Mutating a minibinder against a PTS system IIA component

The starting design is a 78-residue minibinder modelled against the Glc-family PTS system IIA component of Ignavigranum ruoffiae.

Target: MFDFLRKNKNKEEKVKEFDLFAMVDGELVSIEEVEDPVFAQRMMGDGFAFKPTNGEVQSPCQAEILNVFPTKHAIALKNSGVEILLHFGIDTVALEGAPFEVQVQEGDQVSPNTDLAKIDLSAIKEAGKDDIMIVILTNGNETVEEMIIDQYGPVKRGDKIGSIRVK

Starting design: MSELLKALKELREVMKEIKDMEPKEIRLLLYYISKKQGRNVIPVSVDPNVIELLYKGNYIEIRSREQLEEYIKKYEKQ

In silico complex, binder last:
Amino acid sequence: MFDFLRKNKNKEEKVKEFDLFAMVDGELVSIEEVEDPVFAQRMMGDGFAFKPTNGEVQSPCQAEILNVFPTKHAIALKNSGVEILLHFGIDTVALEGAPFEVQVQEGDQVSPNTDLAKIDLSAIKEAGKDDIMIVILTNGNETVEEMIIDQYGPVKRGDKIGSIRVK
Amino acid sequence: MSELLKALKELREVMKEIKDMEPKEIRLLLYYISKKQGRNVIPVSVDPNVIELLYKGNYIEIRSREQLEEYIKKYEKQ
């Protein structure tokens, strides 16, 4: 009885938190700088984005891969109940996966130093598309207490950029 | 009736009009359809010829009215 009460009390007071890292070399920008109002107005959820200088993409956090979309332009991740969508470019579904070499599969466990994809940025630009890389907390209203971005601006892949505190 | 099934049925009613819309207009339309049903249907990718939705960790890809009808029938059995 006494051990039962102690275990329940400790569970209820446990705080969950995980760090966020830069996925690519480039510039970390506010989600509001995305040139699509559905993303920029947080209609799909809170988030942030990268304007990449190259297409070598690592995971932004420790996570499980939930899905790799058939068109390869998006990957869904999960950590501590927080569902995270990585969306590569704007309107890039029309490219039918051609620029995207995804290096992970559903069910994989990844860390911030795990390679997720190699993306041909010039192919995206030649198709007339924006190569901005968007990170969205798709269930954040229900799962995220606070997302902190330490500093926007120039980043190197693997830099710590902030954290998520889970509800 | 699930949020997904309701959203798919609403999409069916506008499928014809989507062919003449810009991707940003399609995304906004699908967002409002999703919001009406509780926001668990996420329009990840939209194009006149391919719509990809995320629902509770699962993706759905729709490239034709025929595929949309197949999904509707599938989820009506649930």

The binder's second helix lies against target V38, F39 and M43, with binder R27 forming salt bridges to target D36 and D91. A binder loop reaches target H73, H87 and V93, and two strands cover target F69. The structures and binding outcomes here are all computed, not measured. Mutations are always in the binder, and each design is built on and compared with the current lead.

1. Problem: Loop residue R39 only grazes target N141. What does R39M do? Solution: The design is a poorer predicted binder, and the starting design remains the lead. The model cannot place it reliably, which the loss of so faint a contact does not explain.

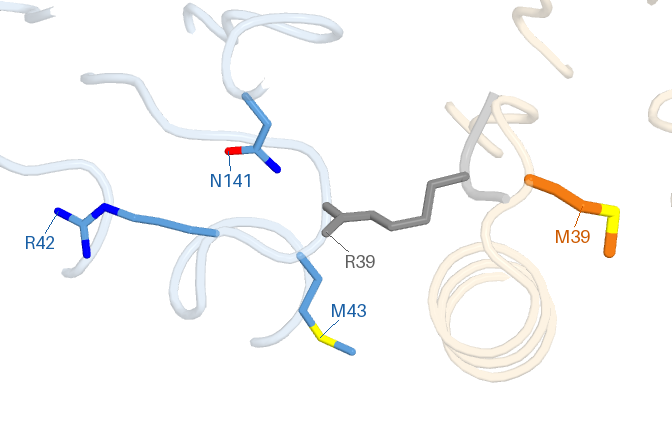
R39M laid onto the earlier design's pose near target R42, M43 and N141, with the old side chain gray, the new one orange and target residues blue. Throughout, dashed lines are the polar contacts of just the one model drawn; a bond that most other predictions lack is treated as absent in the text.

2. Problem: Y31, in the second helix, rests against target M43. How does Y31W fare? Solution: Predicted binding is poorer, so the mutation is dropped. No dependable binding mode emerges; the larger ring may not fit beside the methionine.

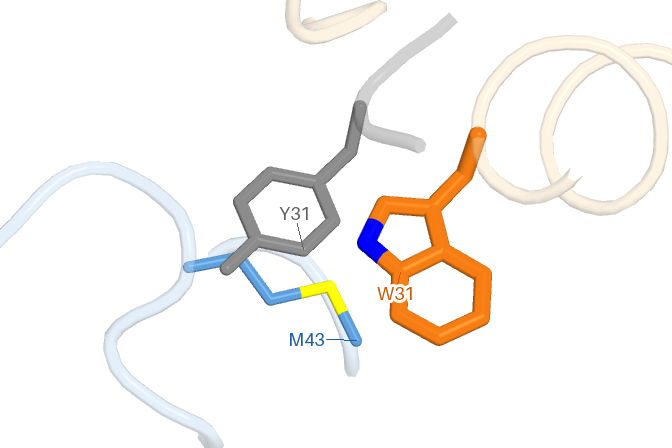
Y31W beside target M43.

3. Problem: Helix residue Y32 brushes target M43, while Y59, on the second strand, lies against target N67, F69 and P70. What follows from Y32K+Y59S? Solution: This far better predicted binder becomes the current lead. K32 makes no lasting target contact, while S59 hydrogen-bonds to target N67 and still touches F69. Binder L54 gains target A76, though binder G57 loses its backbone bond to N67. A small polar residue may let the strand settle better, but neither mutation is tested alone.

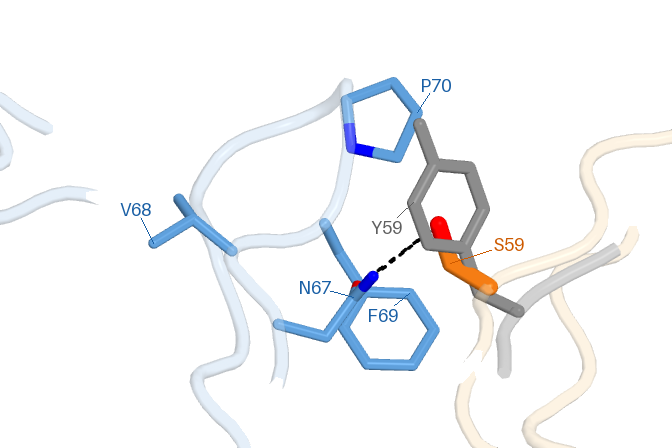
Y59S with target N67, V68, F69 and P70.

4. Problem: In the binder's loop, S45 hydrogen-bonds to target H73 and touches V93, V46 skims target D91 and V93, and D47 skims target V93 and A94. What about S45Q+V46W+D47I? Solution: The result is a far poorer predicted binder, with no trustworthy placement, and is discarded. The added bulk may crowd the loop, though the blame cannot be divided.

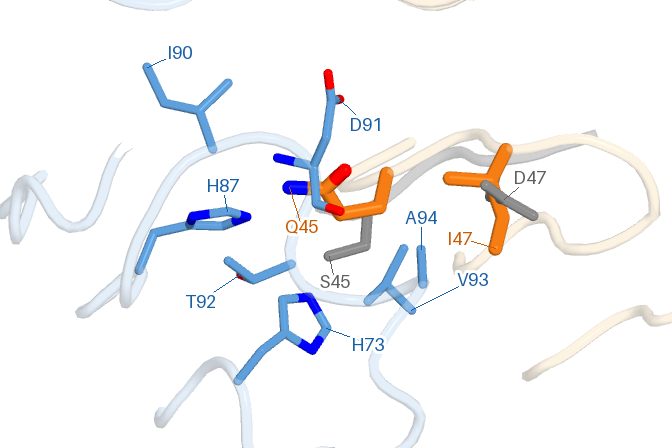
S45Q and D47I with target H73, H87 and I90 through A94.

5. Problem: V46 has only glancing contact with target D91 and V93. What does V46A do? Solution: It gives a better predicted binder and takes the lead. A46 is just as peripheral, and binder S45 loses its hydrogen bond to target H73. The contacts do not explain the gain.

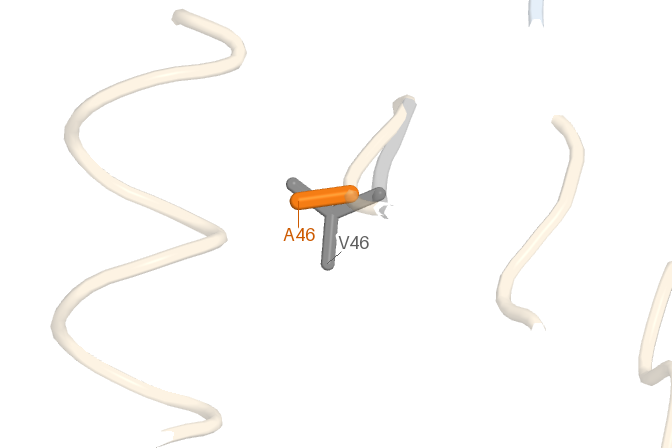
V46A, with no target residue close enough to draw.

6. Problem: Y31 lies against target M43 and hydrogen-bonds to its backbone. How does Y31A compare? Solution: The design is a better predicted binder and is carried forward. A31 touches both target V38 and M43. Binder V44 gains a backbone hydrogen bond to target H73, while binder K24 loses its bond to target E35. Taken with the tryptophan result, this suggests that a small side chain lets the helix nestle against the hydrophobic patch.

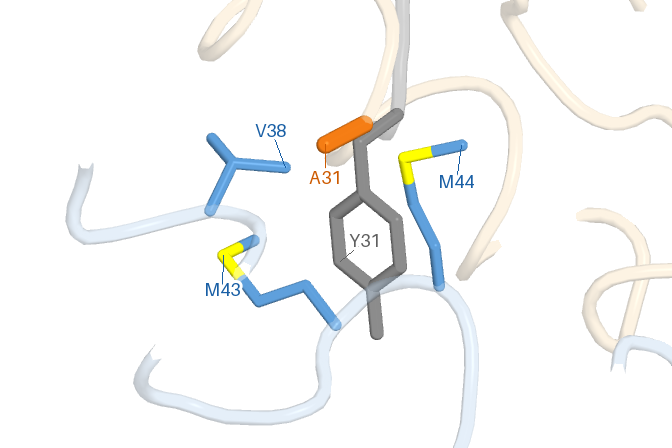
Y31A with target V38, M43 and M44.

7. Problem: Helix residue L28 touches target V38 and M43, loop residue V50 touches target V93, and strand residue N58 grazes target N67. What comes of L28M+V50I+N58K? Solution: Predicted binding is better, and all three join the current lead. M28 additionally reaches target P37, I50 extends to target E96, and K58 forms a salt bridge with target E106. Wider packing and the new charge pair could each contribute.

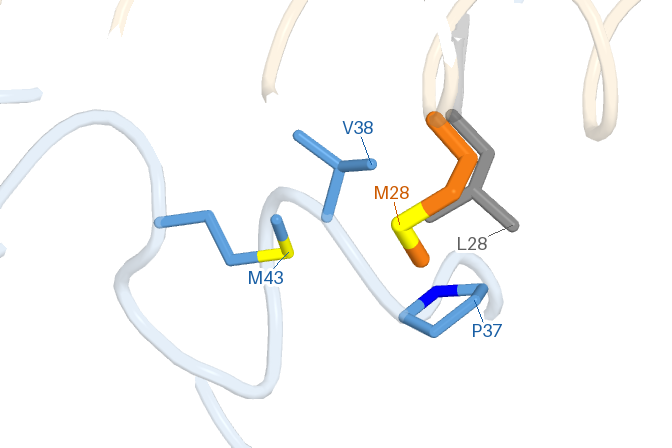
L28M with target P37, V38 and M43.

8. Problem: E52, on the first strand, touches target F69 and hydrogen-bonds to the side chain and backbone of target T71. K58 pairs with target E106. What does E52V+K58Y do? Solution: It makes a far poorer predicted binder and is set aside. V52 keeps only target F69, and Y58 merely brushes target N67. Valine's side chain cannot hydrogen-bond and tyrosine lacks the positive charge, so either loss could be responsible.

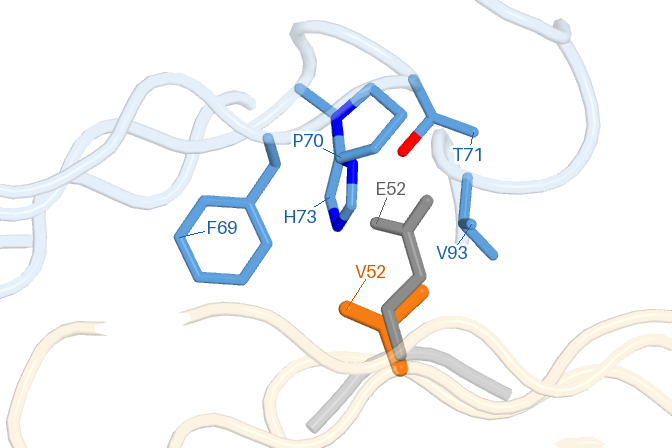
E52V with target F69, P70, T71, H73 and V93.

9. Problem: Loop residue D47 now rests on target V93, and strand residue L53 hardly reaches target F69. How does D47T+L53Q fare? Solution: The lead stands, as this is a far poorer predicted binder whose position is uncertain. Aspartate may shape the loop, or leucine may support the binder's fold; the pair cannot distinguish these ideas.

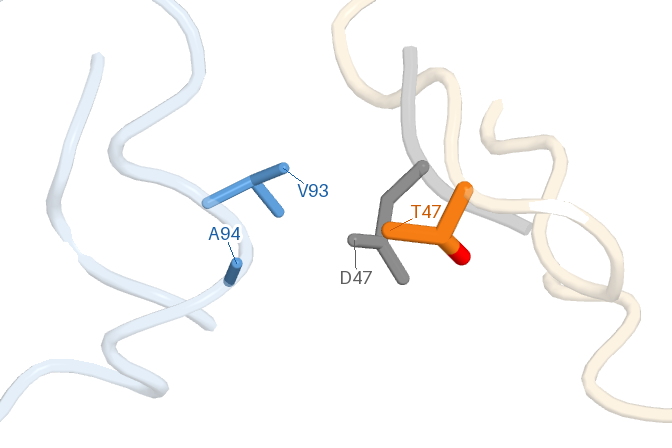
D47T with target V93 and A94.

10. Problem: Loop residue R63 forms a salt bridge with target E96. What is the effect of R63M? Solution: A poorer predicted binder results and is not kept. M63 finds no consistent partner, binder I50 loses target E96, and binder E52 loses its bond to the target T71 backbone. The charge pair probably secures this edge of the interface.

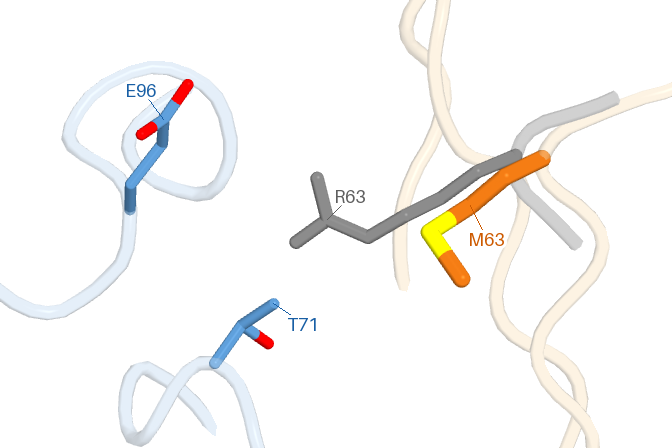
R63M with target T71 and E96.

11. Problem: E52 lies against target F69 and hydrogen-bonds to target T71. What happens with E52R? Solution: This design is a far poorer predicted binder and is dropped. The model finds no convincing arrangement. Arginine, like valine, cannot accept hydrogen bonds through its side chain as glutamate does, which may be what T71 requires.

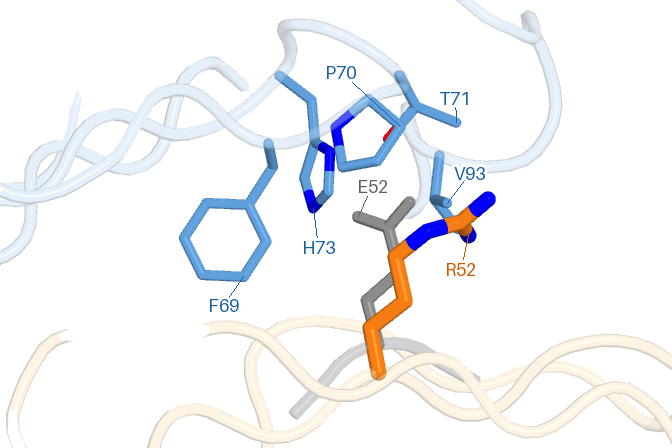
E52R with target F69, P70, T71, H73 and V93.

12. Problem: G57, in the loop between the strands, sits lightly by target L66 and N67. What does G57W bring? Solution: Predicted binding is poorer, leaving the lead unchanged. W57 touches target L66 and hydrogen-bonds to target E83 and, through its backbone, N67. However, binder K58 loses its salt bridge, L54 loses target A76, and E52 loses the target T71 backbone. The large ring seems to win its contacts by shifting the strands.

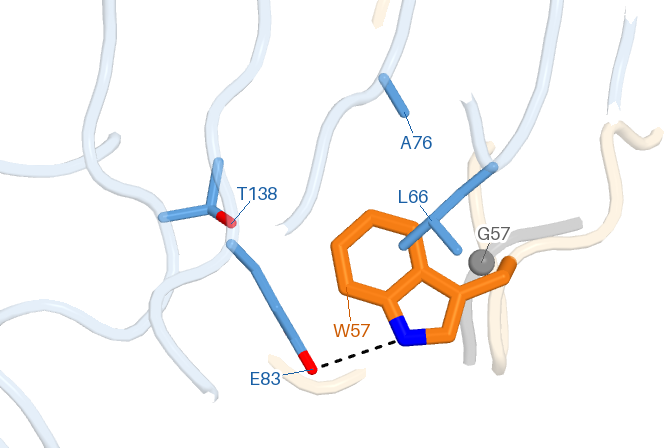
G57W with target L66, A76, E83 and T138.

13. Problem: Loop residue V44 sits against target F69 and L85, its backbone bonded to target H73 and H87. S59 bonds to target N67 and touches F69. How does V44A+S59Y do? Solution: It is a far poorer predicted binder, cannot be placed with confidence, and is discarded. Both residues border target F69, so shrinking one and enlarging the other may spoil the fit there.

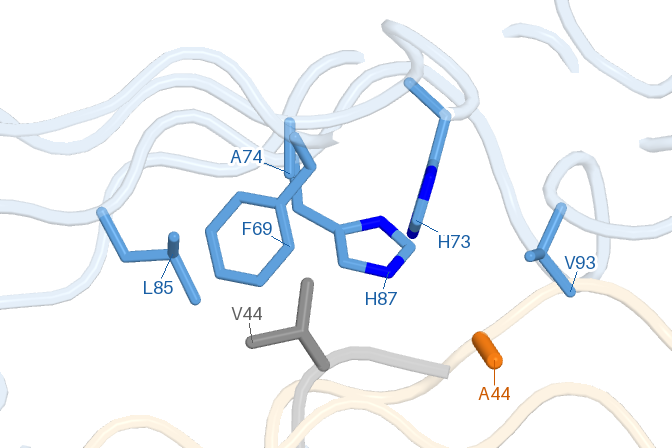
V44A laid onto the earlier design's pose, with target F69, H73, A74, L85, H87 and V93.

14. Problem: P23, early in the second helix, touches target D91. What does P23V change? Solution: The design is a poorer predicted binder, so proline stays. V23 still touches D91, but binder D47, I50 and E52 lose contacts with target V93, E96 and the T71 backbone, respectively. Proline's rigidity may help set the binder's orientation.

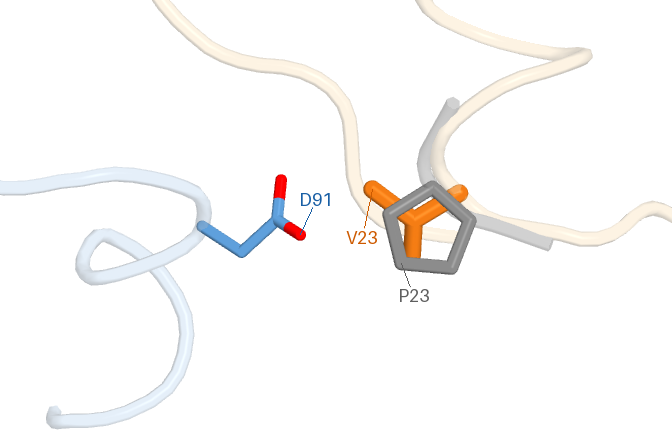
P23V beside target D91.

15. Problem: D47 lies against target V93. What about D47K? Solution: Predicted binding is far poorer, and aspartate is retained. K47 touches target A94 instead, and binder S45 regains its bond to target H73, but binder P23, R27 and A31 lose target D91, F39 and V38, respectively. Every design replacing D47 has suffered, suggesting that this short acidic residue helps position the loop.

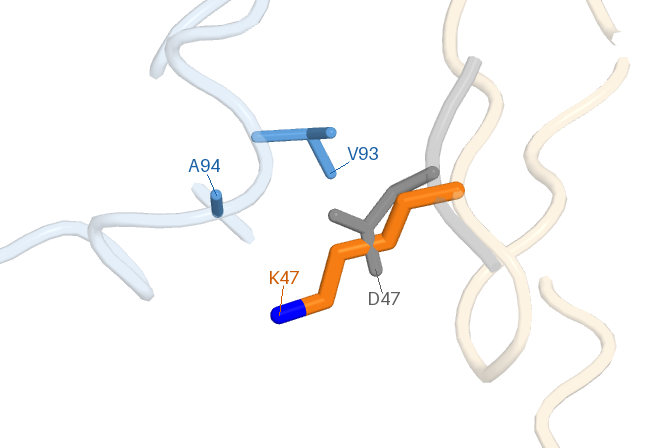
D47K with target V93 and A94.

16. Problem: V44 contacts target F69, L85, H73 and H87. What does V44A do alone? Solution: It yields a poorer predicted binder and is not adopted. A44 keeps target F69 and H87 but loses L85 and the bond to H73, probably because alanine underfills the site. The setback is smaller than with V44A+S59Y, implying that tyrosine at 59 adds its own cost.

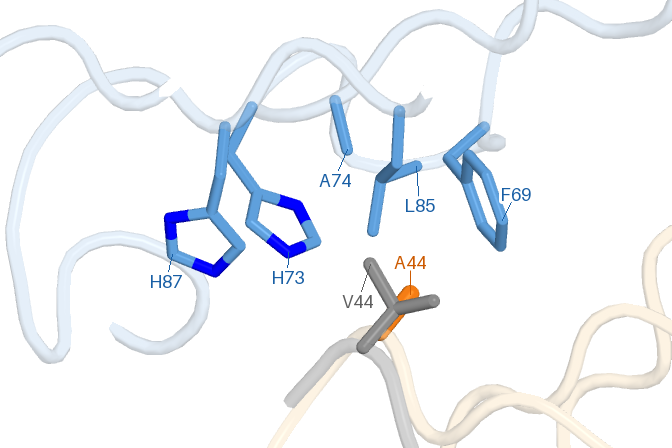
V44A with target F69, H73, A74, L85 and H87.

The best design overall is design 7, carrying L28M+Y31A+Y32K+V46A+V50I+N58K+Y59S. It is a far better predicted binder than the start, with a confidently modelled interface.

Final design: MSELLKALKELREVMKEIKDMEPKEIRMLLAKISKKQGRNVIPVSADPNIIELLYKGKSIEIRSREQLEEYIKKYEKQ

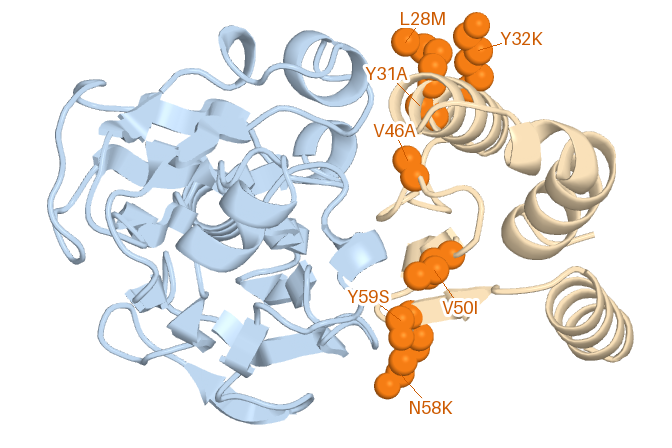
The final complex, with the target pale blue, the binder pale orange and side chains that differ from the start as orange spheres.

The predictions favor a binder that covers two hydrophobic patches. At target V38 and M43, they prefer alanine to an aromatic ring at binder position 31, with M28 alongside. At target F69 and L85, they prefer valine to alanine at binder position 44, whose backbone bonds to target H73 and H87.

Around these patches, the models favor glutamate at binder position 52 for target T71, arginine at 63 for target E96, and probably serine at 59 for target N67. Binder K58 pairs with target E106 and binder R27 with target D36 and D91, though neither is tested alone. Binder P23, R39 and D47 are best kept, and positions 46 and 57 do best small. The changes to avoid are added bulk at tight spots, lost charge pairs, and new contacts made at the expense of existing ones.